# Side-chain changes in a minibinder against a YkuD domain protein

The target is a YkuD domain-containing protein from Bacteroidota, and the sequence used here may represent a single domain of it.

Target sequence: MDLENDGLNEQAFEYAWRGYHNMLKKGLIRKKSVLTICDFSQPSYSPRMYVIDVRHKKLLYRTYVAHGQNSGEDYATSFSNDPDSYKSSLGFYVTKRTYIGRNGLSLRISGVDTGYNDRAAKRNIVLHGSSYVNPQYMSDFGTIGTSQGCPAMPTGISPKVIRAVRNGSCLFIYHPTQEYLEGSVVINGY

Starting design, a helical minibinder of 65 residues: MKTSEIVEIAKERFSSEENREKFEKGAQDEPKAKAKIKELLGLSPDVEIDDETLDKIVMIIQANR

Computed backbone of the complex, before any changes:
Amino acid sequence: MDLENDGLNEQAFEYAWRGYHNMLKKGLIRKKSVLTICDFSQPSYSPRMYVIDVRHKKLLYRTYVAHGQNSGEDYATSFSNDPDSYKSSLGFYVTKRTYIGRNGLSLRISGVDTGYNDRAAKRNIVLHGSSYVNPQYMSDFGTIGTSQGCPAMPTGISPKVIRAVRNGSCLFIYHPTQEYLEGSVVINGY
Amino acid sequence: MKTSEIVEIAKERFSSEENREKFEKGAQDEPKAKAKIKELLGLSPDVEIDDETLDKIVMIIQANR
Repeated sequence: MDLENDGLNEQAFEYAWRGYHNMLKKGLIRKKSVLTICDFSQPSYSPRMYVIDVRHKKLLYRTYVAHGQNSGEDYATSFSNDPDSYKSSLGFYVTKRTYIGRNGLSLRISGVDTGYNDRAAKRNIVLHGSSYVNPQYMSDFGTIGTSQGCPAMPTGISPKVIRAVRNGSCLFIYHPTQEYLEGSVVINGY
Repeated sequence: MKTSEIVEIAKERFSSEENREKFEKGAQDEPKAKAKIKELLGLSPDVEIDDETLDKIVMIIQANR
């Protein structure tokens, strides 16, 4: 598959594909055409967000994505479902509707990985753009944004990604955390 | 009316904090944001605000914060 040549971690894709199809079986996905993967095994200064055309198995977008400030510095290594943790959550989400907020065009998402990210909507975790997600800043200083757990993208590409993935598509935030991979109902098909 | 013309008007109008605040209060989603832009820029109801124009204007508003 050409996606590995685009820098996508093979295990990240394999787990994403498995969870995508399990969500599809449960009727959770309205927009079947795209699959979005945030590979948090990669550092924040690498473009680690991949938006994939499912039908053609081709990369539509590859860009940067911030993790929560308490999840780590360059690498996200600690995750939480808890409000006010300032940490990213792992797992599968369904995208919902857009709105215009403080960060411009923003996309509500709902976590469907019970116990791992299902408090995301109540935590106001959304996809949005941020001026602090700047490839040069992240490369030079090793830190990103004031995110409280939101997946934040560069402002120039954020609206394009949001419109491509909004209204019922699958989003997967991946890290090879063994406890998550073994416990997720979505990954394991329960 | 061309995107570039609308964007130039927006640069002038959204230099005002008052107008930025009016936008934020009235622009909770994309349709409301487009309608509010027409109102605040004094544009004819017949003018269409497409997604590209909206995105550029939102970026102007954010840049002035």

The site centres on a target strand carrying Thr98, Tyr99 and Ile100, and on the following loop from Gly101 to Gly104. Nearby lie Leu105, Pro159 and the positively charged Arg163 and Arg166. All structures, like all changes in binding described below, come from computation rather than experiment.

In the starting binder, Phe23 rests against target Ile100, and Gln28 forms a backbone-to-backbone hydrogen bond with the same residue. Binder Glu30, Asp51 and Asp55 form salt bridges with target Arg163, while binder Val58 and Gln62 meet the target loop. Every swap is made in the binder, and each mutant is built from and compared with the best design so far.

## The second helix and the target loop

The first mutant combines Glu24→Leu, Gln28→Leu and Arg65→Gln, and predicted affinity rises sharply. Glu24, in the second helix, has no lasting contact, whereas Leu24 lies against target Gly101 and Arg102. Loop residue 28 keeps its backbone bond, and terminal Gln65 grazes Arg102. Binder Glu21 also gains a salt bridge to Arg102, and Val58 reaches target Ile100. The new nonpolar packing plausibly helps, although no swap is isolated. All three are carried forward.

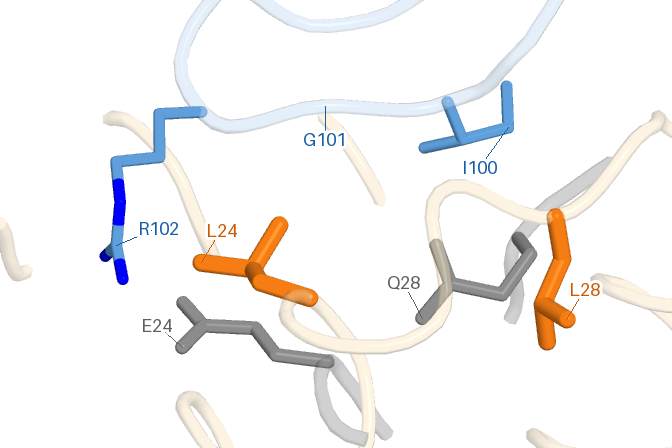
Gln28→Leu and Glu24→Leu beside target Ile100, Gly101 and Arg102, with old side chains in gray, new ones in orange and target residues in blue. Dashes in these pictures mark polar contacts in a single prediction; the text follows the consensus of the predictions, so the two can differ.

Lys25→Glu leaves predicted binding about the same. Although it adjoins Leu24 in the second helix, this position makes no persistent target contact with either charge, which probably explains the indifference. Lys25 stays.

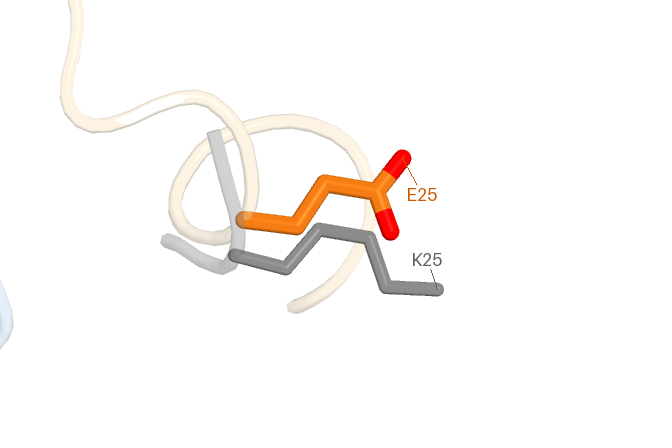
Lys25→Glu, with no target residue near enough to be drawn.

## Around target Asn103 and Tyr99

With Gln62→Ala, in the fourth helix, predicted binding is weaker. Glutamine hydrogen-bonds to the backbone of target Asn103 and fits against Asn103 and Gly104, while alanine only brushes Arg102. A lone methyl group may be too small to pack usefully against this loop, and the swap is dropped.

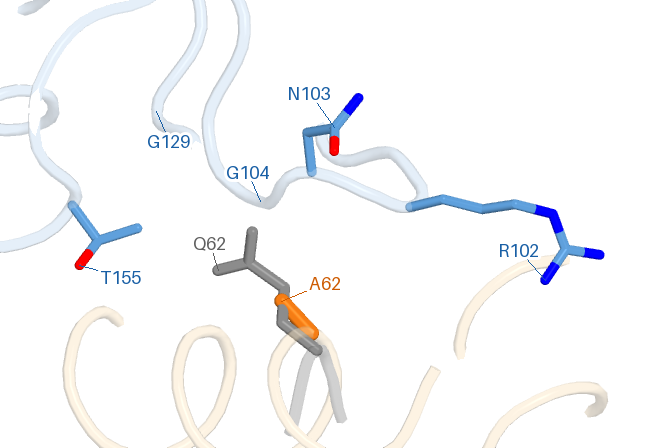
Gln62→Ala near target Arg102, Asn103 and Gly104.

Together, Leu24→Met, Leu28→Val and Gln62→Met are expected to reduce affinity. Met24 retains target Gly101 but loses Arg102, Val28 lacks the backbone bond to target Ile100, and Met62 keeps only target Gly104. The salt bridge from binder Glu21 to Arg102 also disappears. With the interface thinning in several places, no single swap can be blamed, and none is kept.

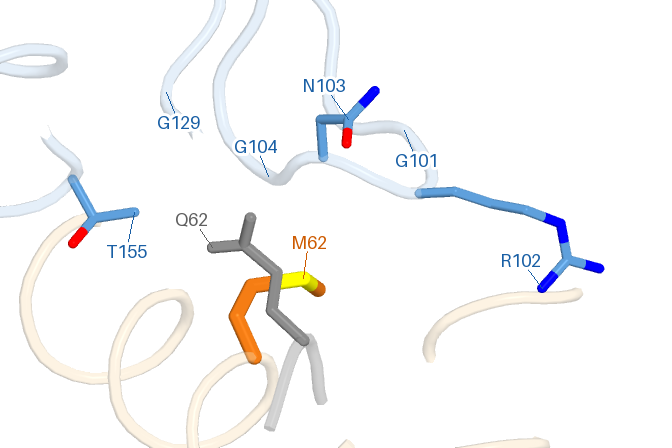
Gln62→Met beside the target loop from Gly101 to Gly104.

Predicted affinity is essentially unchanged by Ala27→Gly, in the loop after the binder's second helix. Alanine rests on target Tyr99, whereas glycine makes only glancing contact with Tyr99, Ile100 and Arg108. The methyl group apparently contributes little on balance. Ala27 remains.

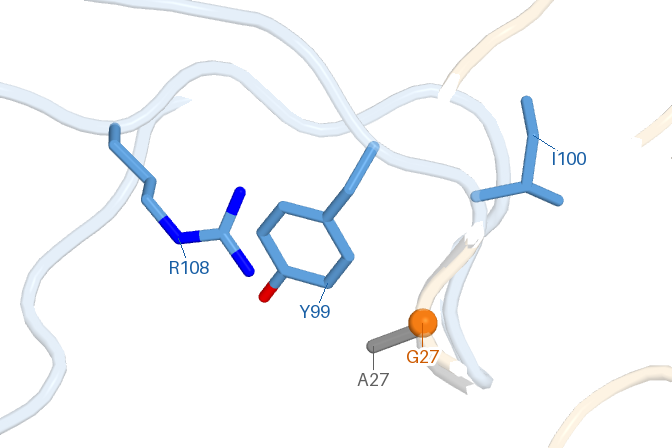
Ala27→Gly with target Tyr99, Ile100 and Arg108.

## The fourth helix and the chain ends

A mutant carrying Thr3→Ile, Val58→Ile and Gln65→Arg has weaker predicted binding. Position 3, in the first helix, has no stable target contact in either form. Ile58 meets target Ile100 and Gly104 just as valine does, and Arg65 gives up only a faint contact with target Arg102. These contacts do not explain the decline, and the mutant is set aside.

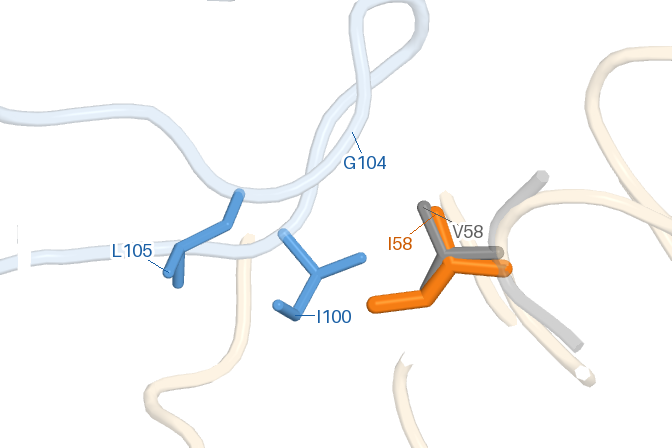
Val58→Ile with target Ile100, Gly104 and Leu105.

Pairing Ile60→Val with Gln65→Arg has little effect on predicted affinity, so neither is adopted. Position 60, in the fourth helix, does not engage the target before or after, and Arg65 again loses the light touch on target Arg102. This suggests that position 65 matters little, and that the preceding decline owes more to Thr3→Ile or Val58→Ile.

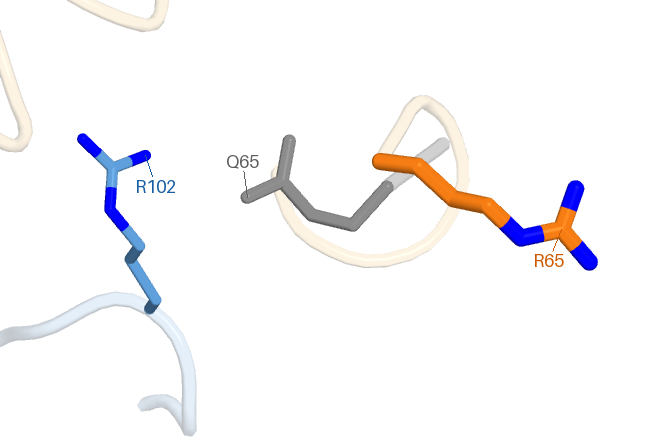
Gln65→Arg near target Arg102.

## Around the target strand

When Phe23→Leu accompanies Val58→Phe, predicted binding holds roughly level. Both positions lose their packing against target Ile100, with Phe58 lying on Asn103 and Gly104. Binder Ala27 gains a backbone hydrogen bond to target Arg108, Asp29 a salt bridge to that arginine, and Glu30 a backbone bond to target Thr98. However, Glu30 loses its packing on target Leu105 and its bridge to Arg163, and Gln62 its bond to target Asn103. Gains and losses may cancel, and the best design so far stands.

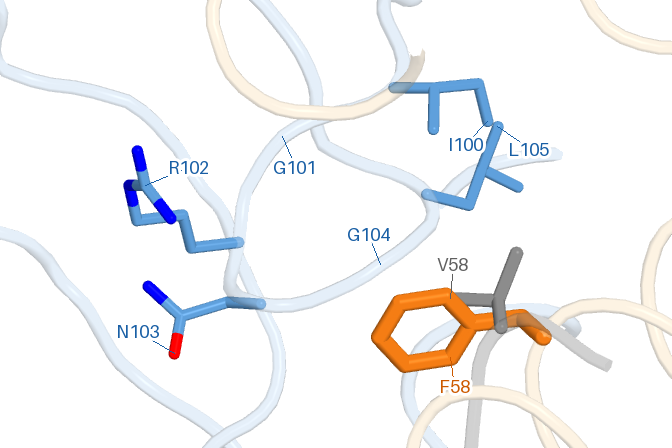
Val58→Phe beside target residues Ile100 to Leu105.

With Asp29→Leu and Ala33→Leu, predicted affinity falls steeply. Beforehand, loop residue Asp29 skims target Thr98 and Tyr99, and Ala33, in the third helix, sits against Ile100. The mutant cannot be placed reliably on the target, so its contacts are unknown. Leucine may crowd Ile100, or losing an acid may be costly on this arginine-rich surface. Both swaps are discarded.

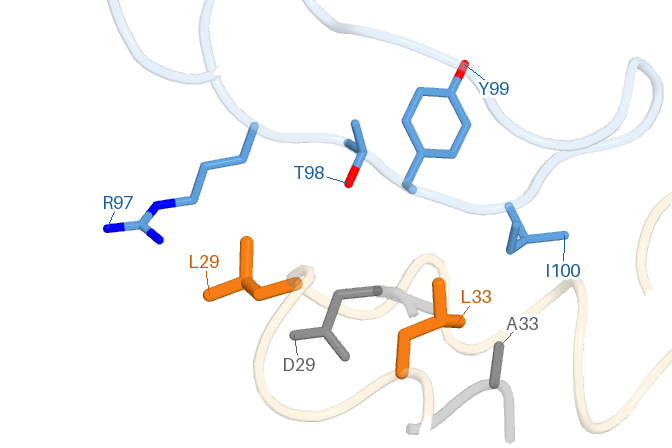
Asp29→Leu and Ala33→Leu with the target strand from Arg97 to Ile100.

## Contacts at target Asn103 and Arg102

The single swap Gln62→Val is expected to enhance affinity. Valine still packs against target Asn103, but gives up glutamine's hydrogen bond and its packing on Gly104. That bond therefore seems dispensable. Given the decline with alanine, a reasonable inference is that this position suits a compact side chain with enough bulk to meet the loop. Val62 joins the best design so far.

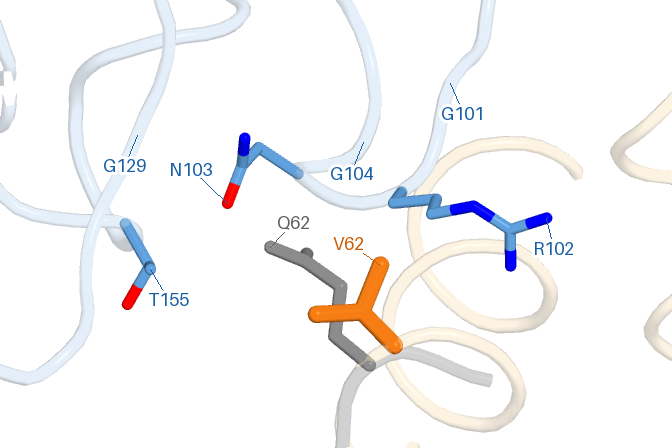
Gln62→Val facing the target loop from Gly101 to Gly104.

Predicted binding is weaker for the combination of Phe23→Ile, Leu24→Glu and Asp51→Tyr. Ile23 scarcely reaches target Ile100, and Glu24 keeps target Arg102 but loses Gly101. In the fourth helix, Tyr51 lies against target Arg163 and hydrogen-bonds to Arg166, but has no charge to sustain the salt bridge. Binder Glu21 also loses its bridge, and Glu30 its packing on target Leu105. The Arg108 contacts and the Thr98 backbone bond reappear, apparently without compensating, and the swaps are not retained.

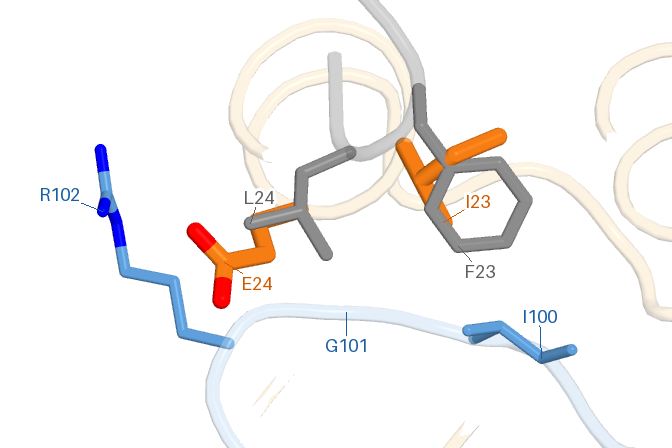
Leu24→Glu and Phe23→Ile with target Ile100, Gly101 and Arg102.

## The third and fourth helices

Glu30→Arg makes predicted binding far weaker. From the third helix, glutamate hydrogen-bonds to target Thr98, rests on Leu105 and pairs with Arg163 and Arg166. With arginine, no credible bound arrangement emerges. The likely cause is that a longer, positive side chain replaces attraction to these arginines with repulsion. Glu30 is kept.

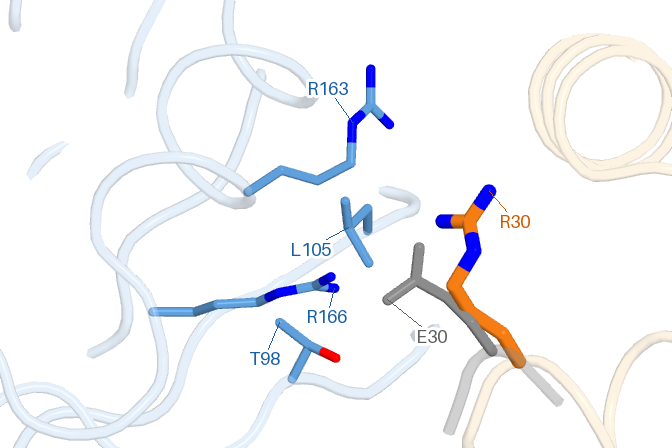
Glu30→Arg among target Thr98, Leu105, Arg163 and Arg166.

Ala33→Pro is expected to reduce affinity greatly. Alanine makes only light contact with target Ile100 in the best design so far, yet the mutant has no dependable placement. Proline lacks a backbone amide hydrogen and restricts the chain's geometry, so it may distort the helix that presents Glu30. Alanine stays.

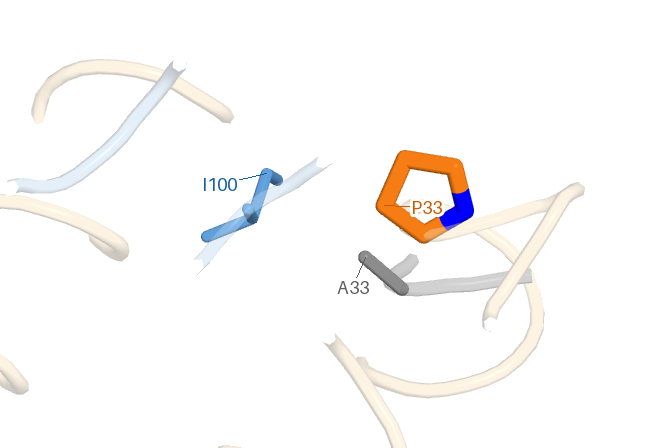
Ala33→Pro next to target Ile100.

For Asp55→Gln, Val58→Met and Val62→Leu, all in the fourth helix, predicted affinity falls a long way. Originally, Asp55 touches target Pro159 and pairs with Arg163, while the valines cover target Ile100, Gly104 and Asn103. The mutant's position on the target is too uncertain to assign contacts. Lost charge, added bulk or both could be responsible, and all three swaps are dropped.

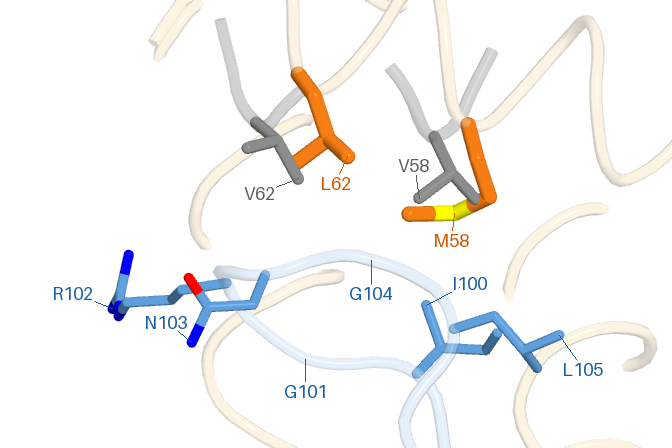
Val58→Met and Val62→Leu along target residues Ile100 to Leu105.

## The flanks of target Ile100 and Asn103

With Phe23→Leu and Glu52→Asp, predicted binding is stronger. Leu23 only grazes target Ile100, where phenylalanine packs, and neither acid at position 52, in the fourth helix, holds a target contact. Elsewhere, binder Ala27 gains its backbone bond to target Arg108 and Asp29 bridges to target Arg97 and Arg108, although Glu30 leaves target Leu105.

The Arg108 bonds appear in every mutant that shrinks residue 23, suggesting that removing the ring lets the binder loop settle differently. Only here does predicted affinity rise, perhaps because the Arg163 salt bridges survive, though a contribution from Asp52 cannot be excluded. Both swaps are carried forward.

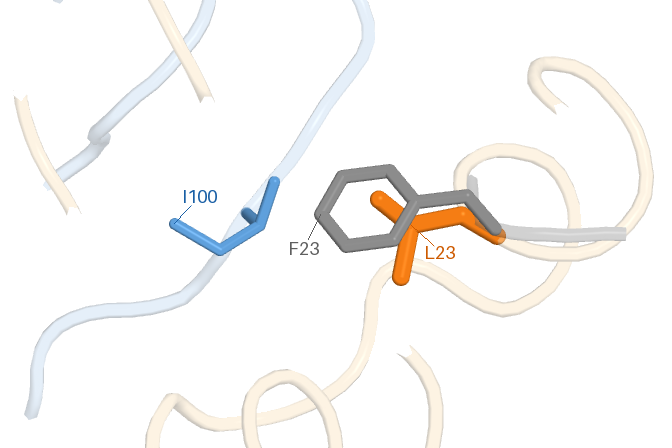
Phe23→Leu beside target Ile100.

Predicted affinity falls with Val62→Arg and Gln65→Ile. Val62 now only skims the target loop, whereas arginine packs against Asn103 and hydrogen-bonds to the backbones of target Asn103 and Gly129. Ile65 loses the faint contact with target Arg102. The contacts alone do not account for the result, though confining a flexible, positive side chain near Arg102 may be costly. Neither swap is kept.

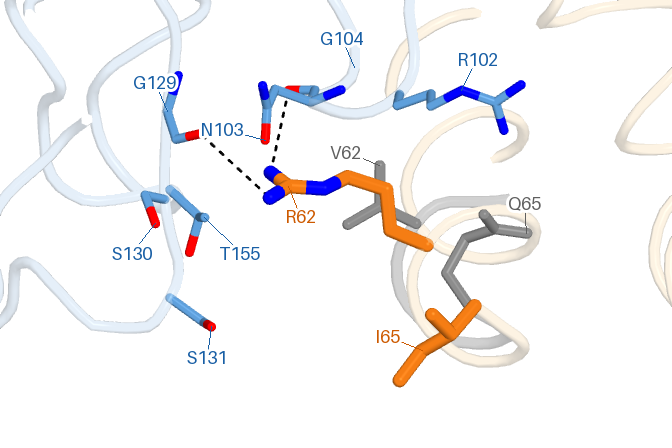
Val62→Arg and Gln65→Ile near target Arg102, Asn103, Gly104 and Gly129.

## The interface as a whole

The best design overall carries Phe23→Leu, Glu24→Leu, Gln28→Leu, Glu52→Asp, Gln62→Val and Arg65→Gln. Its predicted binding is far stronger than that of the starting design, and its interface is modelled with confidence.

Final sequence: MKTSEIVEIAKERFSSEENREKLLKGALDEPKAKAKIKELLGLSPDVEIDDDTLDKIVMIIVANQ

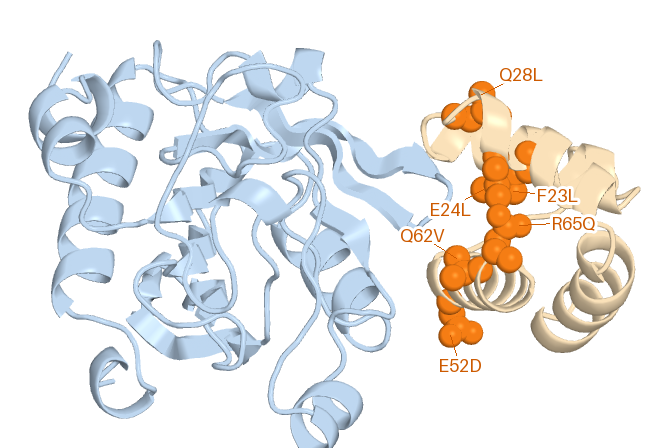
The final complex, with the target in pale blue, the binder in pale orange and side chains that differ from the start as orange spheres.

The predictions favor a binder that meets this target's arginines with acidic side chains. Binder Glu30 and Asp51 pair with target Arg163 and Arg166, Asp55 with Arg163, Asp29 with Arg97 and Arg108, and Glu21 with Arg102. The evidence is most direct for Glu30, the only one changed alone.

They also favor modest nonpolar side chains along the target's strand and loop. Binder Ala33, Leu54 and Val58 surround target Ile100, and Leu24 covers target Gly101 and Arg102, while the backbones of binder Ala27 and Leu28 bond to target Arg108 and Ile100, respectively. Valine is preferred to glutamine or alanine at binder position 62, and leucine suits position 23 in the company of Asp52.

The clearest changes to avoid in the binder are arginine at position 30, proline at 33 and alanine at 62. Combinations that remove the acid at 29, 51 or 55 also weaken predicted binding, though other swaps may share the blame. Extra hydrogen bonds alone do not ensure a gain, and the predictions favor new contacts that leave the existing salt bridges intact.